The target is the CID domain of Protein HUA2-LIKE 2 from Arabidopsis thaliana.

Target sequence: DVQSTRESYEDALCSLVRTKESIGRATCLAMDLMKFGVSAKAMEILAHTLESESNLKRRVDLFFLVDSIAQCSKGLKGDTGCVYLSAIQVILPRLLAAAVPAGATTQENRKQCLKVLKLWLERRILPESIVRHHIRELDSHS

Starting nanobody, numbered sequentially rather than by an antibody scheme: EVQLLESGGGEVQPGGSLRLSCAASGFTISNNYMHWYRQAPGKQREWVSTINSDGSTRYASSVKGRFTISRDNAKNTLYLQMSSLRAEDTAVYYCAKEEYDDGDLYGDVYWGQGTLVTVKP

The predicted pose of the binder on its target:
């Protein structure tokens, strides 16, 4: 069952589009993987997929999945909700570098990722100082 | 107005080939994420393949190596070349485009009418 769920998650990442249905399905699979105790692997698969993606629009779509996982996790109680939030906090520089790669053509990626980070500030998804640091980093390059 | 019109479906023997077409109007396919999806009887619609605006392609594991997505920008037409067809490929195949509203965080997928592919022994 964990093998089957992992395969479904990978398929959901491969087919991901930025709709409530597509993002929601992938998020539910990520939560199932957390219940199986393999959330670290689920996040590594997501990060690697994001880093390997050549299409700038798809990188934003994948970052919106990170957002969905983070917000869903914030709504959970106990230590299980903290697992994804802690993982995301640790690798956020890696995730943002992948979502907003260096270059003159990444203005739209920057704007969309800033939108997510500002929402994280409002909803206190991650520690305020960490989120503000990354907002400043993205803003200073516009 | 956005319109997607699929064609090229039909009946084929196992191991056979078909080429599906999707004539698009109301937008430029080369500027968009274009997809093929399929829905077998009694099943949920599933993703088959995507061609990105930059021309790069992605495929579901079940069709990788057997199906090829492509486009003809001059004709504003999307294609799916299917080979080594199997019974499990029997489905209605849909051409799809993301529909994105500027004010929303999320968009929707706009679907064509579909074209039926039947693989029979």
């Amino acid at each position: 069952d964990v093998q089957s769920t992992r395969e479904s998650y990978e398929d959901a990442l491969c087919s991901l589009v930025r709709t409530k249905e597509s993002i929601g399905r992938a998020t539910c699979l990520a939560m199932d993987l957390m219940k199986f105790g393999v959330s670290a692997k689920a996040m590594e698969i997501l990060a690697h997929t994001l880093e390997s993606e050549s299409n700038l629009k798809r990188r934003v779509d994948l970052f919106f999945l990170v957002d969905s996982i983070a917000q869903c996790s914030k709504g959970l109680k106990g230590d299980t909700g903290c697992v994804y939030l802690s993982a995301i906090q640790v690798i956020l520089p890696r995730l943002l570098a992948a979502a907003v790669p260096a270059g003159a053509t990444t203005q739209e990626n920057r704007k969309q990722c800033l939108k997510v980070l500002k929402l994280w500030l409002e909803r206190r998804i991650l520690p305020e100082s960490i989120v503000r640091h990354h907002i400043r980093e993205l803003d200073s390059h516009s | 107005e956005v319109q997607l019109l699929e064609s090229g479906g039909g009946e084929v023997q196992p191991g056979g080939s078909l080429r599906l077409s999707c004539a698009a109007s109301g937008f430029t396919i080369s500027n968009n994420y274009m997809h093929w999806y399929r829905q077998a009887p009694g099943k949920q619609r599933e993703w088959v393949s995507t061609i990105n605006s930059d021309g790069s392609t992605r495929y579901a594991s079940s069709v990788k190596g057997r199906f090829t997505i492509s486009r003809d920008n001059a004709k504003n037409t999307l294609y799916l070349q299917m080979s080594s067809l199997r019974a499990e490929d029997t489905a209605v195949y849909y051409c799809a485009k993301e529909e994105y509203d500027d004010g929303d965080l999320y968009g929707d997928v706009y679907w064509g009418q579909g074209t039926l592919v039947t693989v029979k022994p």

Every structure and binding outcome here is a computer prediction, not a laboratory measurement.

## Round 1: Positions 58 and 109

Problem: What does Arg58Phe + Val109Leu, in the binder's CDR2 and CDR3 loops, do?

Solution: The modelled interface deteriorates, so the starting design stays. Binder Arg58 hydrogen-bonds to the backbone of target Cys14, which phenylalanine's side chain cannot do. That may matter, but the variant has no reliable pose, and neither swap is tested alone.

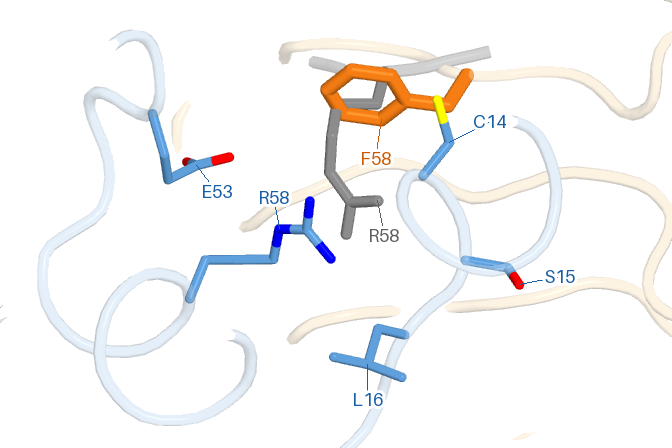
Arg58Phe, with the old side chain gray, the new one orange, and target residues including Cys14 and Arg58 blue. Dashes in these pictures mark polar contacts in a single prediction; the text follows the consensus of the predictions, so the two can differ.

## Round 2: Positions 105 and 107

Problem: How does Leu105Tyr + Gly107Ala fare in CDR3?

Solution: The calculation favors it, and both swaps carry forward. Like leucine, Tyr105 rests against target Phe64, but it adds a hydrogen bond to target Asp67. Ala107 keeps glycine's backbone hydrogen bond with target Arg18 and now also packs against that residue. Either swap, or both, could explain the gain.

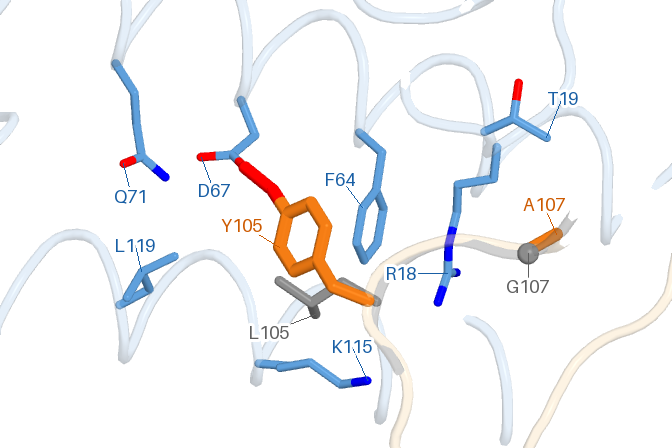
Leu105Tyr + Gly107Ala with target Arg18, Phe64 and Asp67.

## Round 3: Positions 33 and 107

Problem: What about Tyr33Asp + Ala107Leu, in CDR1 and CDR3?

Solution: The pair is disfavored by the calculation and dropped. Asp33 forms a salt bridge with target Lys57 but gives up tyrosine's contacts with target Asn55. Leu107 keeps alanine's contacts, while binder Tyr100 loses its packing against target Arg18 and Lys57. The lost packing may outweigh the new charge pair.

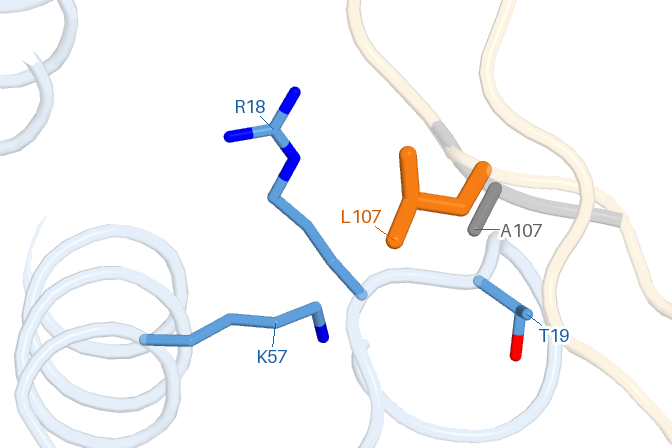
Ala107Leu with target Arg18, Thr19 and Lys57.

## Round 4: Phenylalanine at 105

Problem: What happens when Tyr105Phe removes a hydroxyl from CDR3?

Solution: The modelled interface deteriorates. Phe105 lies against target Phe64, Lys115 and Leu119, but the hydrogen bond to target Asp67 disappears, as does the backbone bond to target Arg18. This suggests that the hydroxyl helps seat the loop. Tyr105 stays.

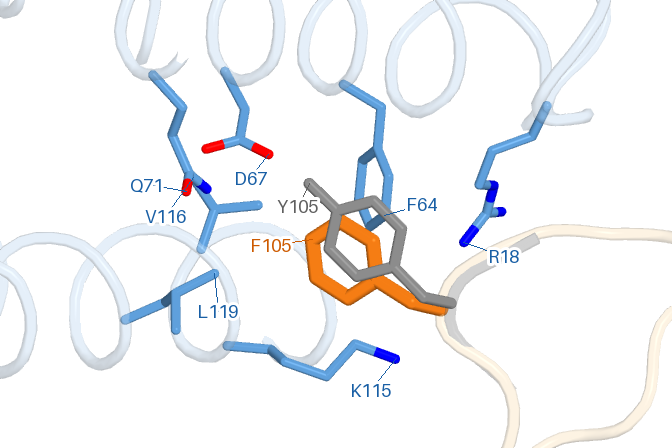
Tyr105Phe with target Phe64, Asp67, Lys115 and Leu119.

## Round 5: Leucine at 105

Problem: How does Tyr105Leu, restoring the binder's original residue, compare?

Solution: It is strongly disfavored by the calculation and discarded, with no dependable pose to inspect. Leucine offers neither an aromatic ring for target Phe64 nor a hydroxyl for target Asp67. Since binder Ala107 is still present, tyrosine probably contributes to the gain in round 2.

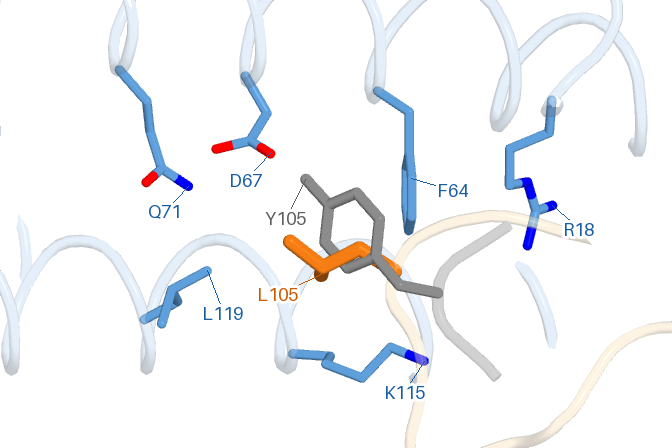
Tyr105Leu with target Arg18, Phe64 and Asp67.

## Round 6: Asparagine at 105

Problem: What does a smaller polar side chain, Tyr105Asn, do here?

Solution: The calculation disfavors it, so tyrosine remains. Asn105 still touches target Phe64 and hydrogen-bonds to target Lys115, but loses the bonds to target Asp67 and Arg18. New polar contacts elsewhere do not compensate. Polarity alone seems insufficient without tyrosine's reach.

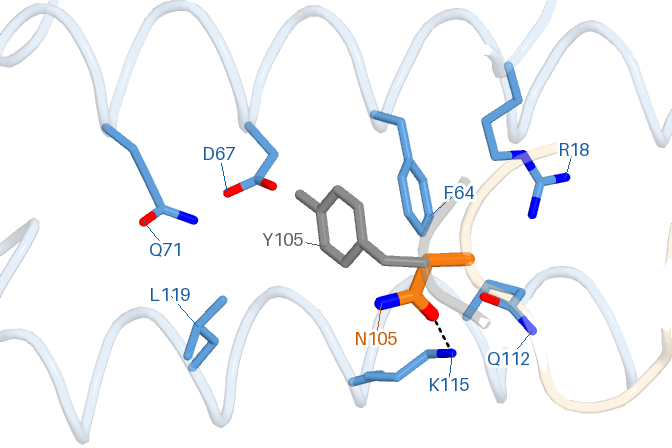
Tyr105Asn with target Phe64, Asp67 and Lys115.

## Round 7: Position 35

Problem: What is the effect of His35Met in CDR1?

Solution: The modelled interface improves slightly, and Met35 joins the best design so far. Histidine and methionine both only graze target Val17, so local contacts do not explain the gain. Binder Tyr105 picks up packing against target Lys115 and Leu119, hinting at an indirect effect.

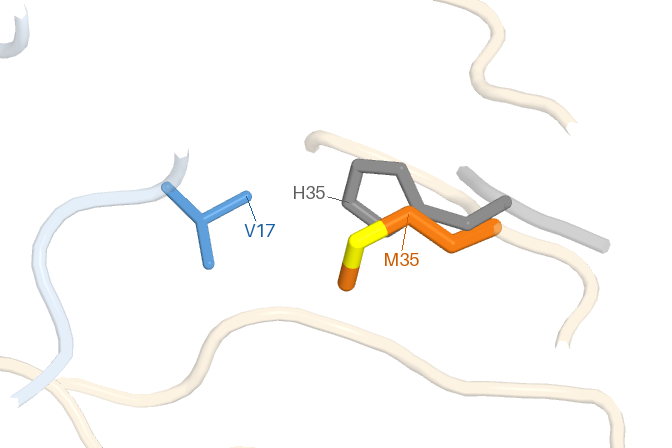
His35Met with target Val17.

## Round 8: Positions 54 and 100

Problem: How does Asp54Tyr + Tyr100Asn, in CDR2 and CDR3, turn out?

Solution: The modelled interface deteriorates sharply, and neither swap is kept. Beforehand, Asp54 only brushes target Asn55, as Tyr100 does target Arg18 and Glu108. Such light contacts do not explain the drop, and the variant cannot be placed with confidence.

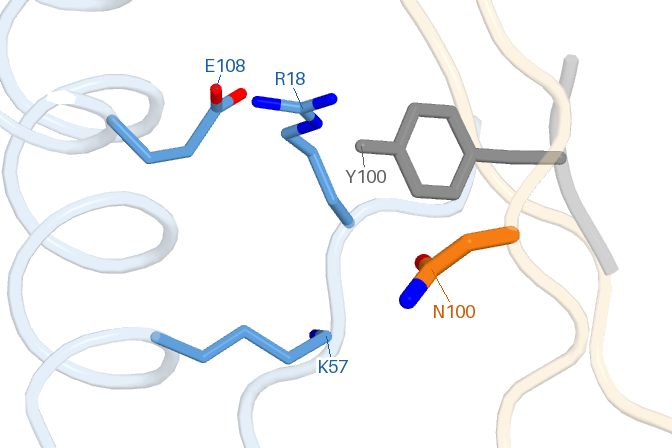
Tyr100Asn with target Arg18, Lys57 and Glu108.

## Round 9: Proline at 33, leucine at 105

Problem: What comes of Tyr33Pro + Tyr105Leu in the binder?

Solution: It is slightly disfavored by the calculation and set aside. Pro33 touches target Lys57 as tyrosine does. Leu105 retains packing against target Phe64 and Lys115 but loses the bonds to Asp67 and Arg18. New hydrogen bonds from binder Arg58 and Tyr106 to the target's backbone may soften the loss.

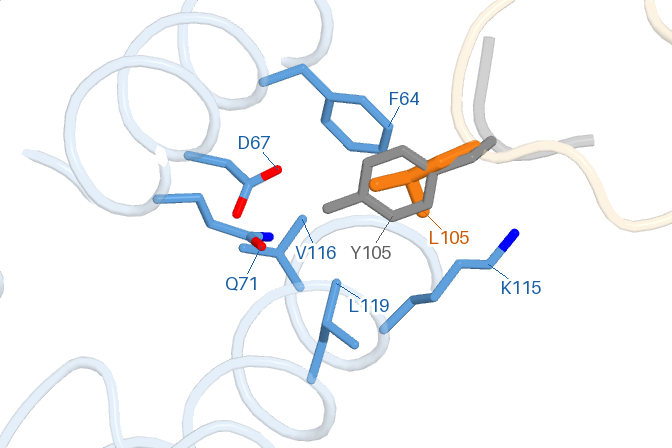
Tyr105Leu with target Phe64, Asp67 and Lys115.

## Round 10: Positions 102 and 109

Problem: What happens when Asp102Gln + Val109Lys shifts CDR3 toward positive charge?

Solution: The calculation strongly disfavors the pair, which is dropped. Gln102 cannot keep aspartate's salt bridge with target Lys111, and Lys109 puts a charge where valine skims target Thr19. Added positive charge may suit this lysine- and arginine-rich surface poorly, though there is no trustworthy pose to check.

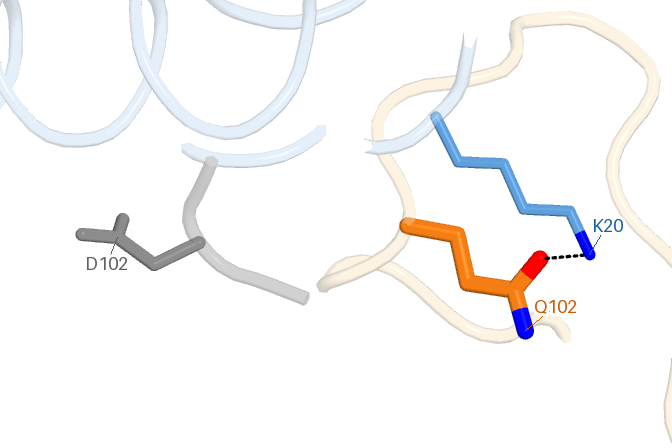
Asp102Gln with target Lys20, the old binder overlaid on the new pose.

## Round 11: Valine at 33, leucine at 105

Problem: How does the binder respond to Tyr33Val + Tyr105Leu?

Solution: The modelled interface deteriorates greatly, so both tyrosines stay. No convincing pose emerges. Leu105 again removes the hydroxyl that bonds to target Asp67, a plausible cost, but the contacts leave unclear why this pairing fares so much worse than the one with proline.

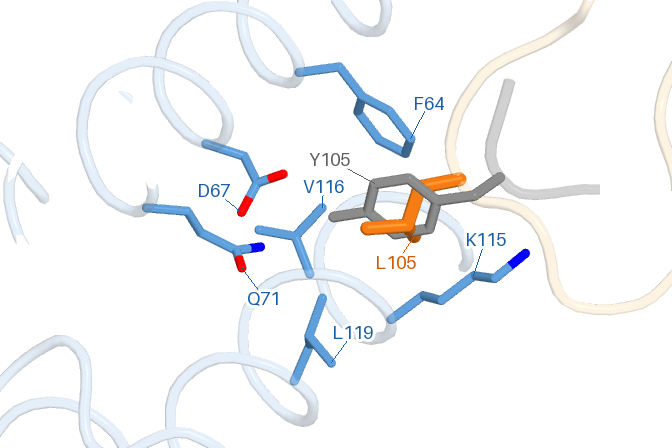
Tyr105Leu with target Phe64, Asp67 and Leu119.

## Round 12: Positions 100 and 109

Problem: What follows from enlarging CDR3 side chains with Tyr100Trp + Val109Leu?

Solution: The modelled interface improves greatly, and both swaps carry forward. Trp100 settles against target Arg18 and Leu109 against target Thr19, where their predecessors make only glancing contact. The larger side chains plausibly fill gaps, and tryptophan's broad ring suits arginine. Neither earns sole credit, and Leu109 also appears in the disfavored pair of round 1.

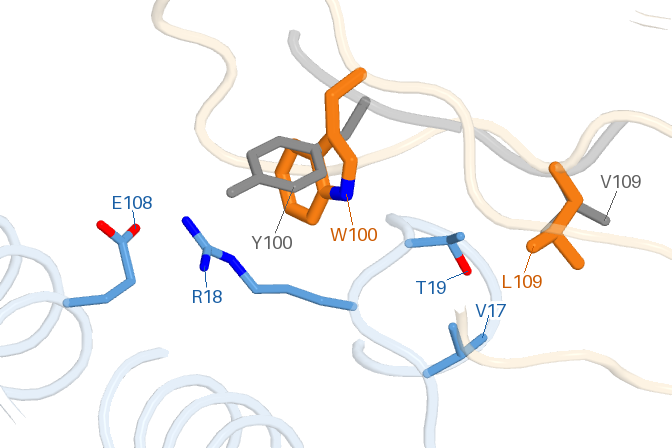
Tyr100Trp + Val109Leu with target Arg18 and Thr19.

## Round 13: Positions 33 and 52

Problem: Where does Tyr33Val + Asn52Asp, in CDR1 and CDR2, lead?

Solution: The modelled interface holds about level, and the best design so far stays. Val33 keeps contact with target Lys57 but loses tyrosine's contacts with target Val17, Arg58 and Asp61. Asp52 still touches target Asn55, while bringing a like charge near target Glu53. The contacts do not explain why this costs so little.

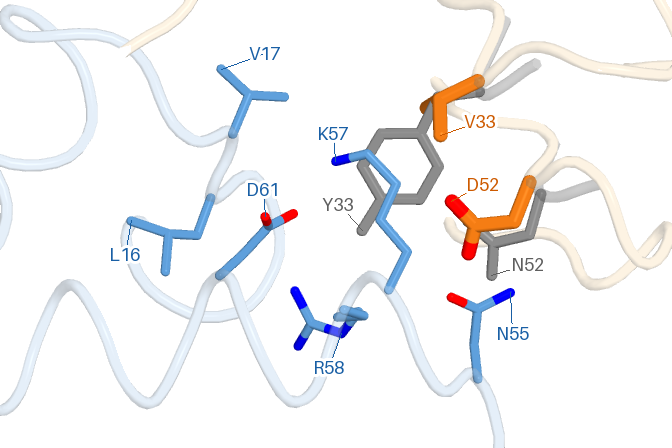
Tyr33Val + Asn52Asp with target Asn55, Lys57 and Asp61.

## Round 14: Glutamine at 107

Problem: What does Ala107Gln do in CDR3?

Solution: It is strongly disfavored by the calculation, so alanine stays. Gln107 preserves the backbone bond with target Arg18 and packs against it. However, binder Trp100 loses its packing on that arginine, and binder Tyr33 loses its contacts with target Lys57 and Asp61. The longer side chain may crowd out its neighbors.

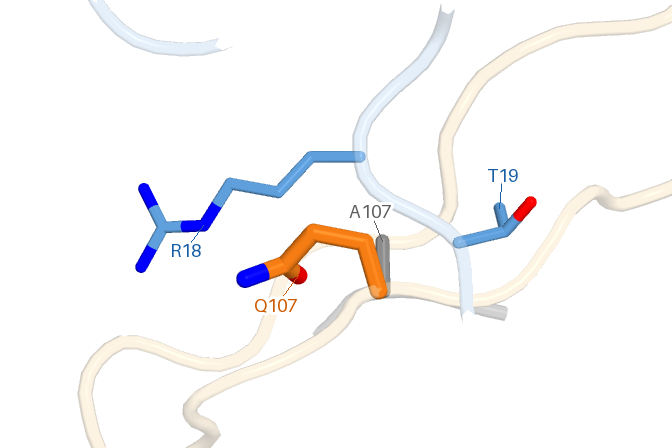
Ala107Gln with target Arg18 and Thr19.

## What this target wants

The overall best design carries His35Met + Tyr100Trp + Leu105Tyr + Gly107Ala + Val109Leu. The calculation strongly favors it over the start, and its interface is confidently predicted.

Final sequence: EVQLLESGGGEVQPGGSLRLSCAASGFTISNNYMMWYRQAPGKQREWVSTINSDGSTRYASSVKGRFTISRDNAKNTLYLQMSSLRAEDTAVYYCAKEEWDDGDYYADLYWGQGTLVTVKP

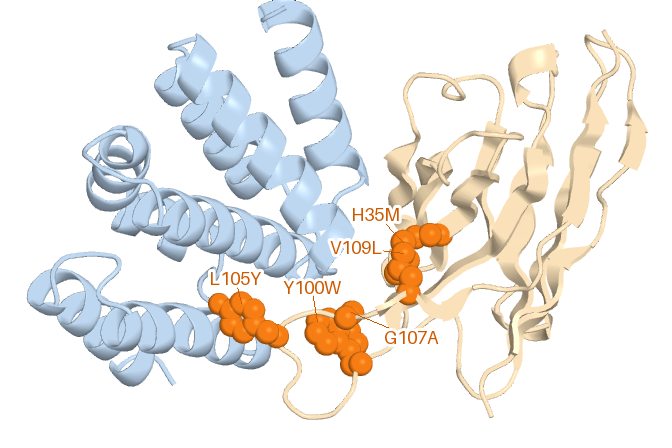
The final complex, with the target pale blue, the binder pale orange and side chains that differ from the start as orange spheres.

The predictions favor a CDR3 fitted closely around target Arg18 and Thr19. Binder positions 105 and 107 supply backbone hydrogen bonds, while Tyr106 and the bulky pair Trp100 and Leu109 supply packing. At 105, tyrosine is the best residue tried, combining a ring for target Phe64 with a hydroxyl for target Asp67. At 107, a small side chain such as alanine is preferred.

Elsewhere in the model, binder Met35 offers a slight benefit beside target Val17. Binder Trp47 and Arg58 meet target Cys14, and binder Glu98 forms a salt bridge with target Lys57, though none of these three is tested alone. Binder Tyr33 makes broad contact around target Lys57, yet valine is tolerated there alongside Asp52.

The predictions argue against replacing Tyr105, placing a long side chain at 107 and, more tentatively, making CDR3 more positive.